The target, bacterial 6,7-dimethyl-8-ribityllumazine synthase: MQPVIHQGRLNAEGFRFAIVASRWNDFLTARLLEGALDALERLGADEKAVEIFKVPGSFEIPLMARRCAQTSKWDAVICLGTIIRGQTPHFDYIAGEVTKGIAQAGMETGVPVVYGIITADTLEQAIDRAGVKLGNKGFEAAMSAVELVNLYKVMSDK

The starting design, an 82-residue minibinder: SKEEERAERIEELSDEFLELVDEFLRVQKEGGDKEKMKEIVEDMEEVLEEVEELAEESGGKNEDAVSEAERFVRLWKQELGL

In silico complex, binder last:
Amino acid sequence: MQPVIHQGRLNAEGFRFAIVASRWNDFLTARLLEGALDALERLGADEKAVEIFKVPGSFEIPLMARRCAQTSKWDAVICLGTIIRGQTPHFDYIAGEVTKGIAQAGMETGVPVVYGIITADTLEQAIDRAGVKLGNKGFEAAMSAVELVNLYKVMSDK
Amino acid sequence: SKEEERAERIEELSDEFLELVDEFLRVQKEGGDKEKMKEIVEDMEEVLEEVEELAEESGGKNEDAVSEAERFVRLWKQELGL
């Protein structure tokens, strides 16, 4: 059996992206941001079509992501942050609420809101997920955003 | 150290892989020469095999790099009918 398969191309040209990142000075989240921008650039995003919204912490990410998505100005929203057990009181609660809030923002708005947040048990594990190039979770999140906006466009174009 | 050498090699392979990604996208944009694009994906697979070997030796430390390289290869092989 050979069903029709729809998949998004890896082409960011002509799309607009909002990045919601917790605390700019956080070393790990800054590396996630670098990875996301690198992926968007490689895939053809216009520098002027990418805007960054910095929030105080990971808990504030879902609210800002929802606001970005509600404006209809952005084709996708990319959420970047770092949550490490042992450095975050109530780790399981915070990680769960952030994940649910990001999912809800996408479901409620119909705009791709992509999860690019490291949740790790240790700083070493978190560092491994914020690599310089391939393997960076911010890079991965941007790829997913590009794939999704293209897939949504296929559906919109009929 | 051996761990440092493996990390440096994986970074080199990551650079090489991303250069192949850039080449694939360029060919795709310039007319989509399917035979050339297939050659690039084959080169990606060779790089991926080496990254996989090094990741196994490091106890899974570079698992994300393997996962992302596999994602590129899988998506583009499907697009090319491979």

The site is a hydrophobic patch formed by the target's Leu10, Leu134, Phe139 and Met143, bordered by charged residues that include Arg9, Arg42, Lys133, Lys137, Glu140 and Glu147. The binder's helix 1 lies against the target loop carrying Leu134 and reaches Arg42, while its helix 3 runs from that loop, across Met143, to the target's N-terminal stretch. Every structure and binding outcome here is a computed prediction, not a measurement.

Each trial makes substitutions in the working design, meaning the best one so far, and is compared with it.

## Trial 1: K61Y/R71Y

The change is K61Y/R71Y, and the predicted effect is a much looser hold on the target. The binder's Arg71 lies against target Met143, hydrogen-bonds to Ser144 and forms a salt bridge with Glu147, whereas its Lys61 only grazes target Asp128. The variant cannot be placed reliably. Losing the arginine's charge is a plausible cause, and the starting design stays.

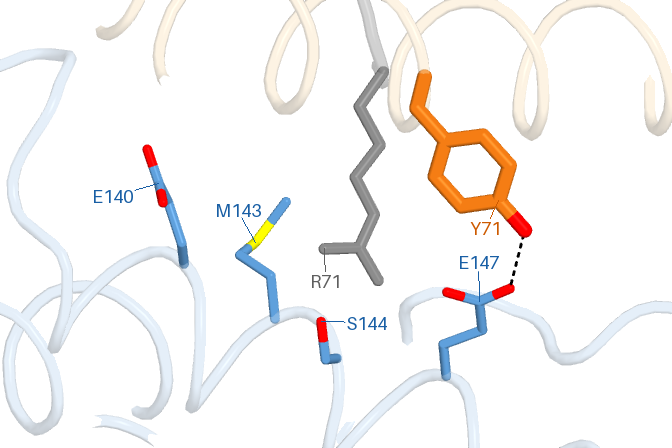
R71Y beside target Glu140, Met143, Ser144 and Glu147, with the old side chain gray, the new one orange and the target's residues blue. In every panel, a dashed line is a polar contact in that particular model; some don't hold up in repeat predictions, and the text doesn't count them.

## Trial 2: F17W/E68Q

F17W/E68Q is worth a look, because it is predicted to impair binding severely. On the binder, Trp17 touches target Leu134 as phenylalanine did. Gln68 removes a negative charge near target Glu140 and adds hydrogen bonds to the backbone of Gly135 and Asn136. These contacts look favorable and do not explain the loss. Neither substitution is kept.

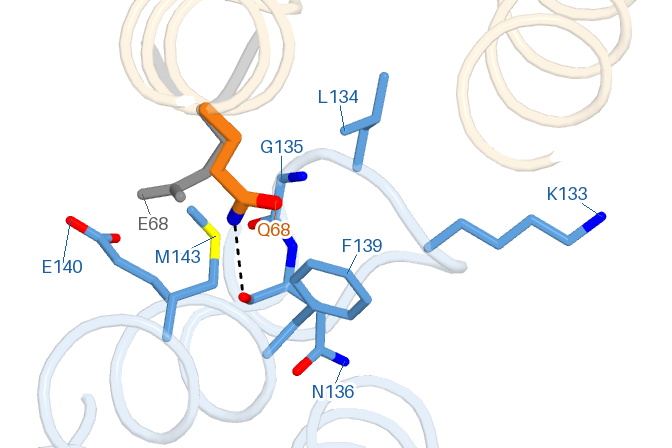
E68Q beside target Leu134, Gly135, Asn136 and Glu140.

## Trial 3: F17W/Q78D

If the binder acquires F17W/Q78D, the complex is expected to be much less stable. The original Phe17 rests on target Leu134 and Gln78 on target Ile5, but the variant has no dependable bound position. Its recurrence casts suspicion on the bulky tryptophan, although a short, charged aspartate may also be a poor neighbor for isoleucine.

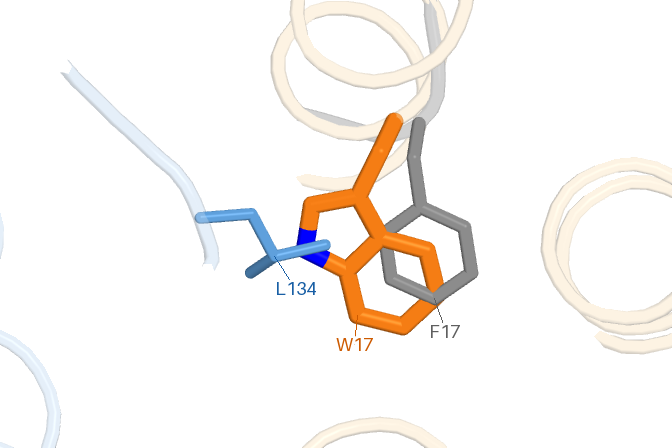
F17W beside target Leu134, with the variant overlaid on the working design's pose.

## Trial 4: D64S/R71S

What is modeled here is D64S/R71S, and it appears to impair binding greatly. The binder's Asp64 pairs with target Lys137, and its Arg71 with target Glu147. Serine is short and neutral, so it can replace neither salt bridge. That may be why no convincing complex emerges.

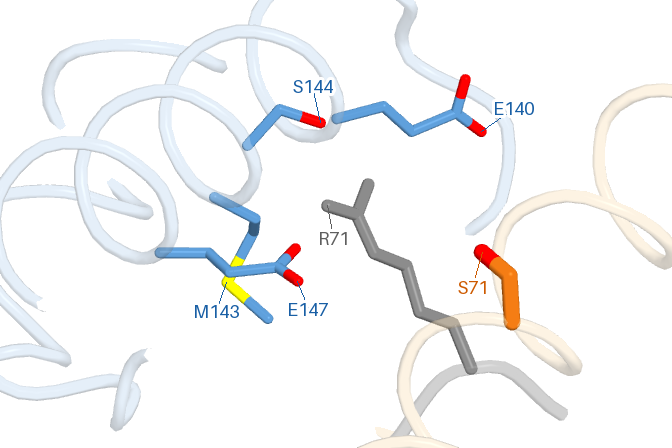
R71S beside target Met143, Ser144 and Glu147.

## Trial 5: D22G/A65L

With D22G/A65L, the binder's predicted hold is far looser. Its Asp22 forms a salt bridge with target Arg42, and its small Ala65 sits against target Leu134. Glycine gives up the charge and tends to destabilize helices, while leucine could crowd the target loop. The variant's placement is too uncertain to tell which matters.

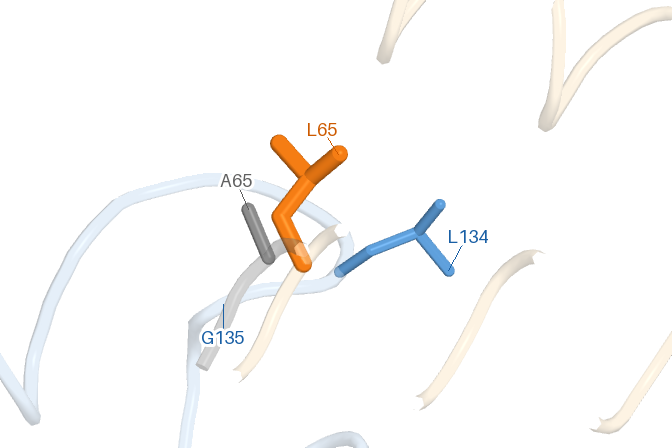
A65L beside target Leu134 and Gly135.

## Trial 6: S14I/L75N

S14I/L75N deserves attention because it sharply weakens computed binding. The binder's Ser14 hydrogen-bonds to the backbone of target Leu134, and its Leu75 nestles among target Gln7, Leu10 and Glu147. The new contacts cannot be read with confidence, but both swaps look mismatched: isoleucine has no hydroxyl to offer, and asparagine puts a polar amide where hydrophobic packing was.

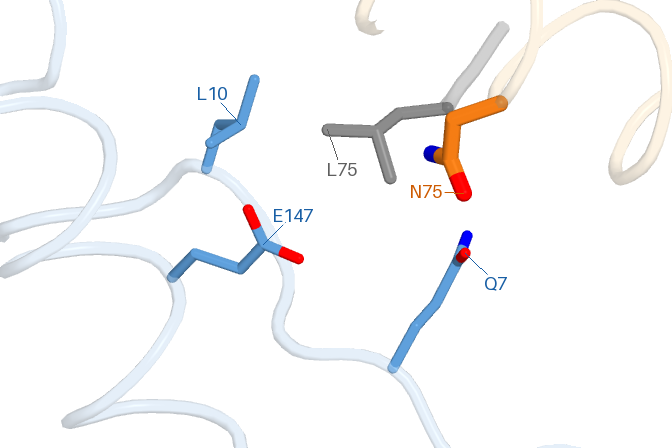
L75N beside target Gln7, Leu10 and Glu147, overlaid on the working design's pose.

## Trial 7: K61H/R71Q

Given K61H/R71Q, the complex is predicted to be far less stable. Again the binder's Lys61 has only a glancing contact with target Asp128 to lose, while its Arg71 is well engaged. Glutamine can hydrogen-bond but cannot form a salt bridge with target Glu147, which may contribute. No reliable binding mode appears, and the working design is still the starting one.

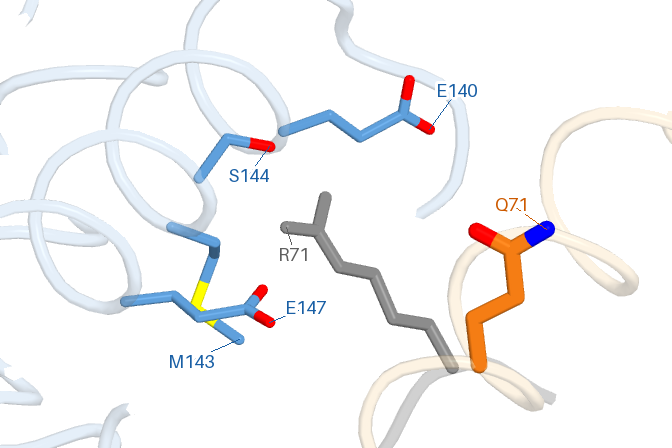
R71Q beside target Met143, Ser144 and Glu147.

## Trial 8: E68M/Q78Y

This time the model carries E68M/Q78Y, and it appears to enhance binding greatly. The binder's Glu68 held a negative charge close to target Glu140. Methionine removes that charge, keeps the contacts with target Leu134 and Glu140, and reaches Phe139 and Met143 as well. Farther along helix 3, Tyr78 retains the contact with target Ile5 and adds Gln7.

Trading repulsion for hydrophobic packing is an attractive explanation, but the tyrosine's broader surface may matter too. Both substitutions enter the working design.

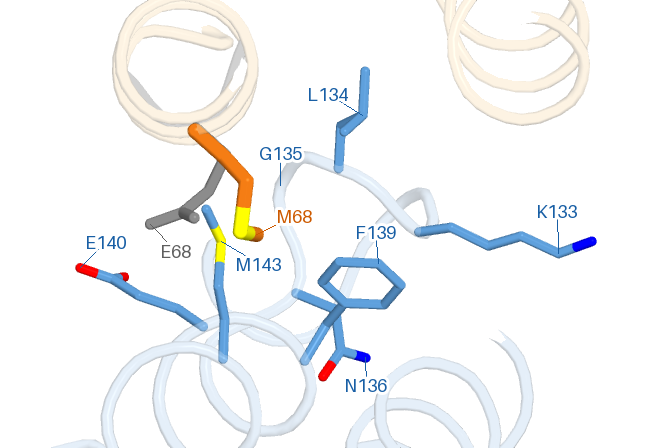
E68M beside target Leu134, Phe139, Glu140 and Met143.

## Trial 9: R6Q/N62Y

The change is R6Q/N62Y, and the predicted effect is a tighter hold. Neither binder position touches the target consistently, before or after. Elsewhere, binder Met68 gains contact with target Gly135 and binder Ala69 with target Leu134. Meanwhile the binder's Ser14 and Leu18 stop packing against Leu134, and its Asp15 loses a salt bridge to target Lys133.

The binder may be settling a little differently, though these contacts do not clearly explain the gain. Both substitutions are carried forward.

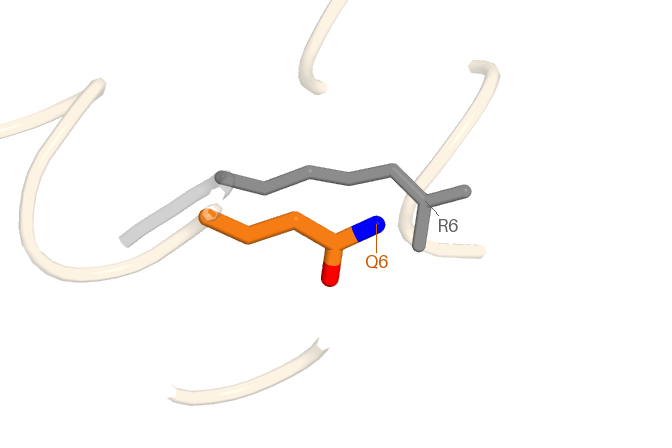
R6Q, with no target residue near enough to be drawn.

## Trial 10: D64Q/A65L

D64Q/A65L is worth examining, because it impairs predicted binding. In the working design, Asp64 forms salt bridges with target Arg129 and Lys137. Glutamine exchanges them for a hydrogen bond to target Glu140, while binder Leu65 meets target Leu134 as alanine did. Neighboring contacts shift too, but the lost charge pairing seems the likeliest cost. The pair is dropped.

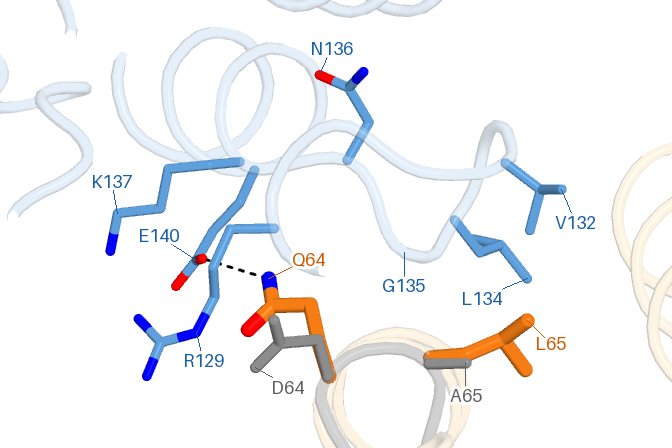
D64Q/A65L beside target Arg129, Leu134, Lys137 and Glu140.

## Trial 11: S14Y/R71M

Assuming the binder acquires S14Y/R71M, the modeled complex is much less stable. Its Tyr14 spreads over target Val132, Lys133 and Leu134 but lacks serine's hydrogen bond to the loop backbone. Its Met71 still touches target Met143 but lets go of Ser144 and Glu147. Packing alone seems a poor replacement for these polar interactions.

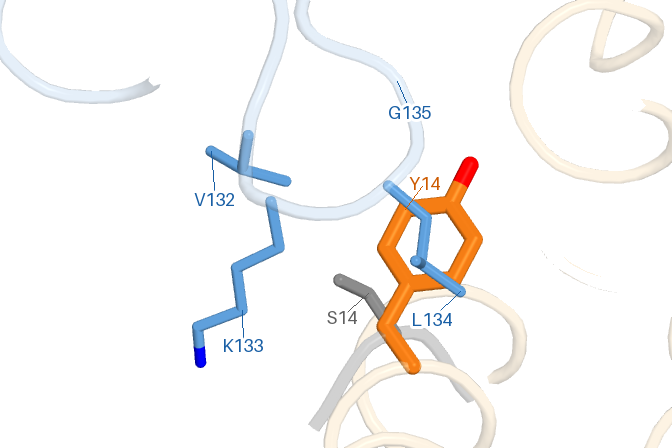
S14Y beside target Val132, Lys133, Leu134 and Gly135.

## Trial 12: L75F/E79F

What is modeled in this case is L75F/E79F, and it appears to impair binding severely. The binder loses Leu75, which fits against target Leu10, and Glu79, which pairs with target Arg9. Added bulk and a missing salt bridge could each hurt, but the variant yields no trustworthy complex to inspect.

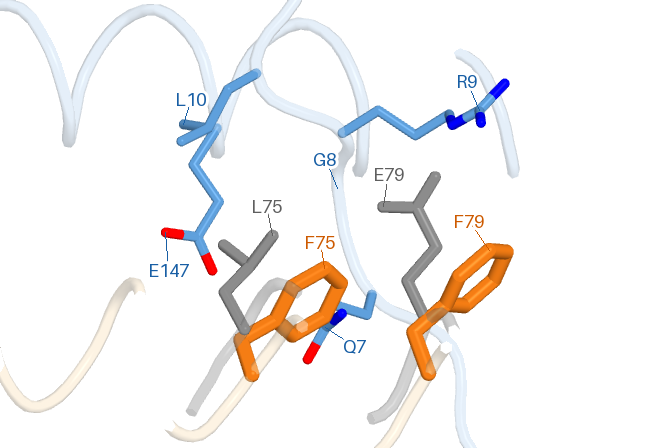
L75F/E79F beside target Gln7, Arg9, Leu10 and Glu147, overlaid on the working design's pose.

## Trial 13: E11L/L75F

After E11L/L75F, the computed hold on the target is much looser. The binder's Glu11 touched target Val132, whereas Leu11 finds no lasting partner. Binder Phe75 lies along target Gln7, Gly8, Arg9 and Leu10, but loses leucine's contact with Glu147 and its backbone hydrogen bond to Gln7. Binder Arg71 also stops packing against target Ser144, so the ring may be disturbing how helix 3 sits.

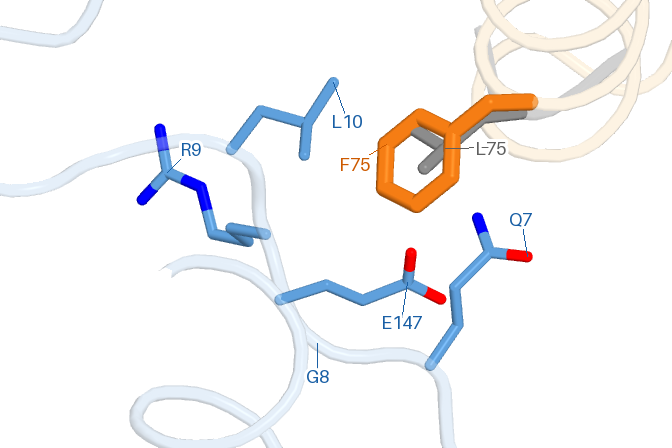
L75F beside target Gln7, Gly8, Arg9 and Leu10.

## Trial 14: K61S/L75F

K61S/L75F merits a look, because it greatly reduces predicted binding. Binder Ser61 gives up lysine's faint touch on target Asp128. Phe75 keeps target Glu147 within reach this time, yet its backbone hydrogen bond to target Gln7 is again missing. Among other shifts, binder Glu79 gains a hydrogen bond to Gln7 and binder Ser14 loses its bond to target Leu134. Poor results alongside different partners suggest that phenylalanine is the wrong shape for position 75.

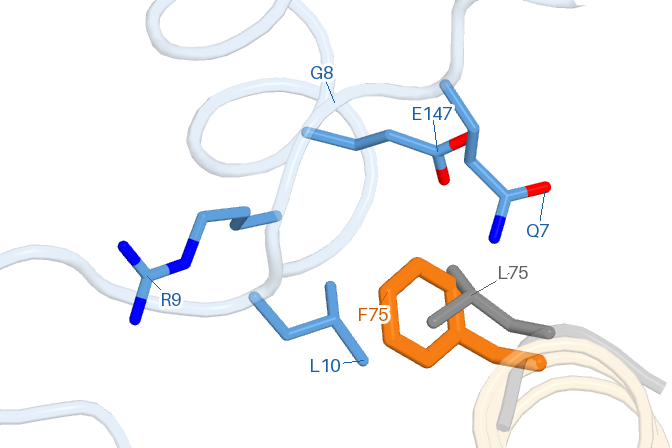
L75F beside target Gln7, Arg9, Leu10 and Glu147.

## Trial 15: R71D/E79I

If the binder takes on R71D/E79I, the complex is expected to be far less stable. The substitutions remove its salt bridges to target Glu147 and Arg9, and in the old arrangement Asp71 would face Glu147 with a like charge. That mismatch is an inference, since the variant's position on the target is unresolved.

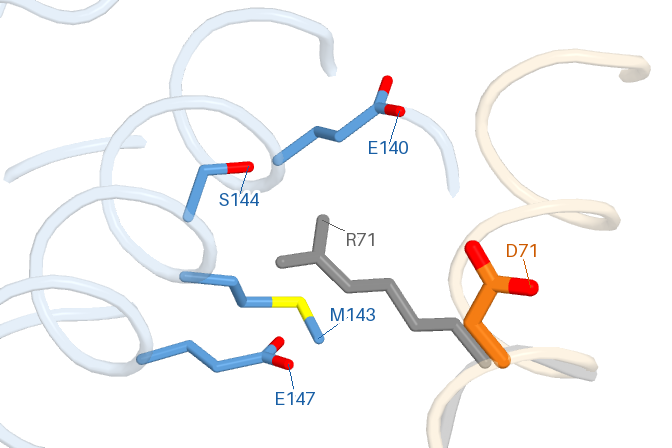
R71D beside target Met143, Ser144 and Glu147, overlaid on the working design's pose.

## Trial 16: M68L/R71Y

Here the model carries M68L/R71Y, and it appears to weaken binding. Binder Leu68 preserves methionine's contacts except for target Gly135. Binder Tyr71 leans on target Met143 and hydrogen-bonds to Glu147, but the salt bridge and the bond to Ser144 are gone. The contacts point more toward position 71, though the trial cannot separate the substitutions.

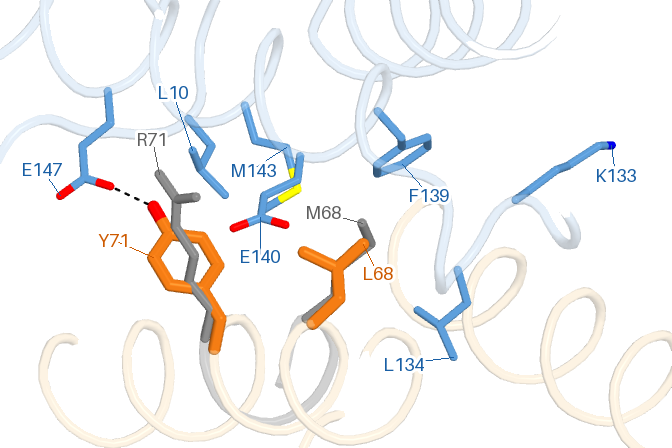
M68L/R71Y beside target Leu134, Phe139, Met143 and Glu147.

## Trial 17: D64Y/R71Q

The change is D64Y/R71Q, and the predicted hold is looser. Binder Tyr64 stays against target Arg129 and Gly135, without aspartate's salt bridges to Arg129 and Lys137. Binder Gln71 leaves arginine's partners behind and merely brushes target Glu140. Once again, neutral side chains seem to serve less well opposite these target charges.

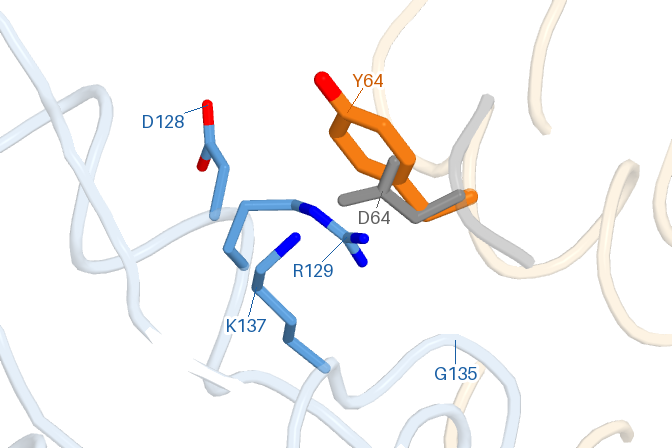
D64Y beside target Asp128, Arg129, Gly135 and Lys137.

## Trial 18: S14A/L18E

S14A/L18E is worth a look, because it strongly impairs modeled binding. Binder Ala14 loses serine's contact with target Val132 and its hydrogen bond to Leu134. Binder Glu18 gains salt bridges with target Arg42 and Lys133 but forfeits leucine's contact with Phe139, and the binder's Ile10 and Glu11 come away from target Val132. The new charge pairs apparently cannot repay the lost packing and hydrogen bond, and the working design stands.

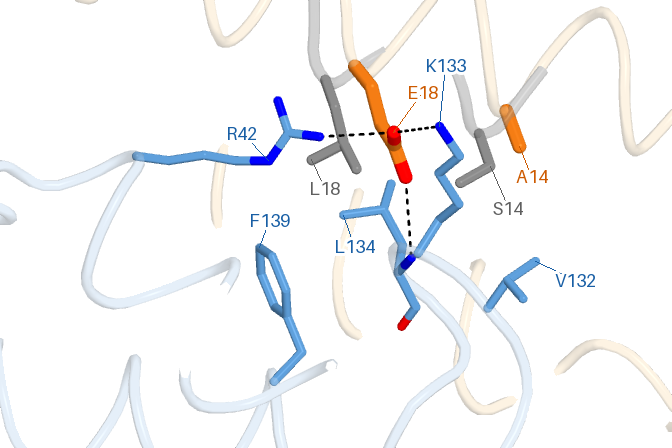
S14A/L18E beside target Arg42, Val132, Lys133, Leu134 and Phe139.

## The final design

The best design is the one from trial 9. It carries R6Q/N62Y/E68M/Q78Y and is predicted to bind far better than the start.

Its sequence: SKEEEQAERIEELSDEFLELVDEFLRVQKEGGDKEKMKEIVEDMEEVLEEVEELAEESGGKYEDAVSMAERFVRLWKYELGL

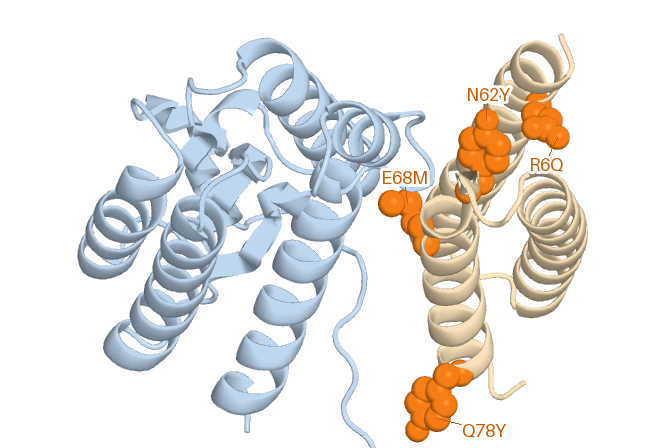
The whole final complex, with the target pale blue, the binder pale orange and side chains that differ from the start as orange spheres.

## What this target wants

The predictions favor a hydrophobic center, with the binder's Met68 and Phe72 together covering target Leu10, Leu134, Phe139 and Met143. Around them, binder Phe17, Ala65 and Ala69 meet target Leu134, binder Leu18 reaches target Phe139, and binder Leu75 and Trp76 rest on target Leu10. Binder Tyr78 extends the packing to target Ile5 and Gln7. The binder's Gln6 and Tyr62 are favored as a pair despite making no steady contact.

At the rim, the predictions favor complementary charges: binder Arg71 opposite target Glu147, Asp64 opposite target Arg129 and Lys137, Asp22 opposite target Arg42, and Glu79 opposite target Arg9. Binder position 14 seems to suit a small hydrogen-bonding side chain that can engage the backbone of target Leu134.

Because the substitutions came in pairs, lessons about single positions remain inferences. The most consistent are to avoid replacing the binder's Arg71, neutralizing Asp64, or swapping Leu75 for a polar or aromatic residue. Tryptophan at binder position 17 is also suspect, as is, on thinner evidence, an acid at 18. In these models, the target favors nonpolar side chains on its hydrophobic patch and charged ones around the edge.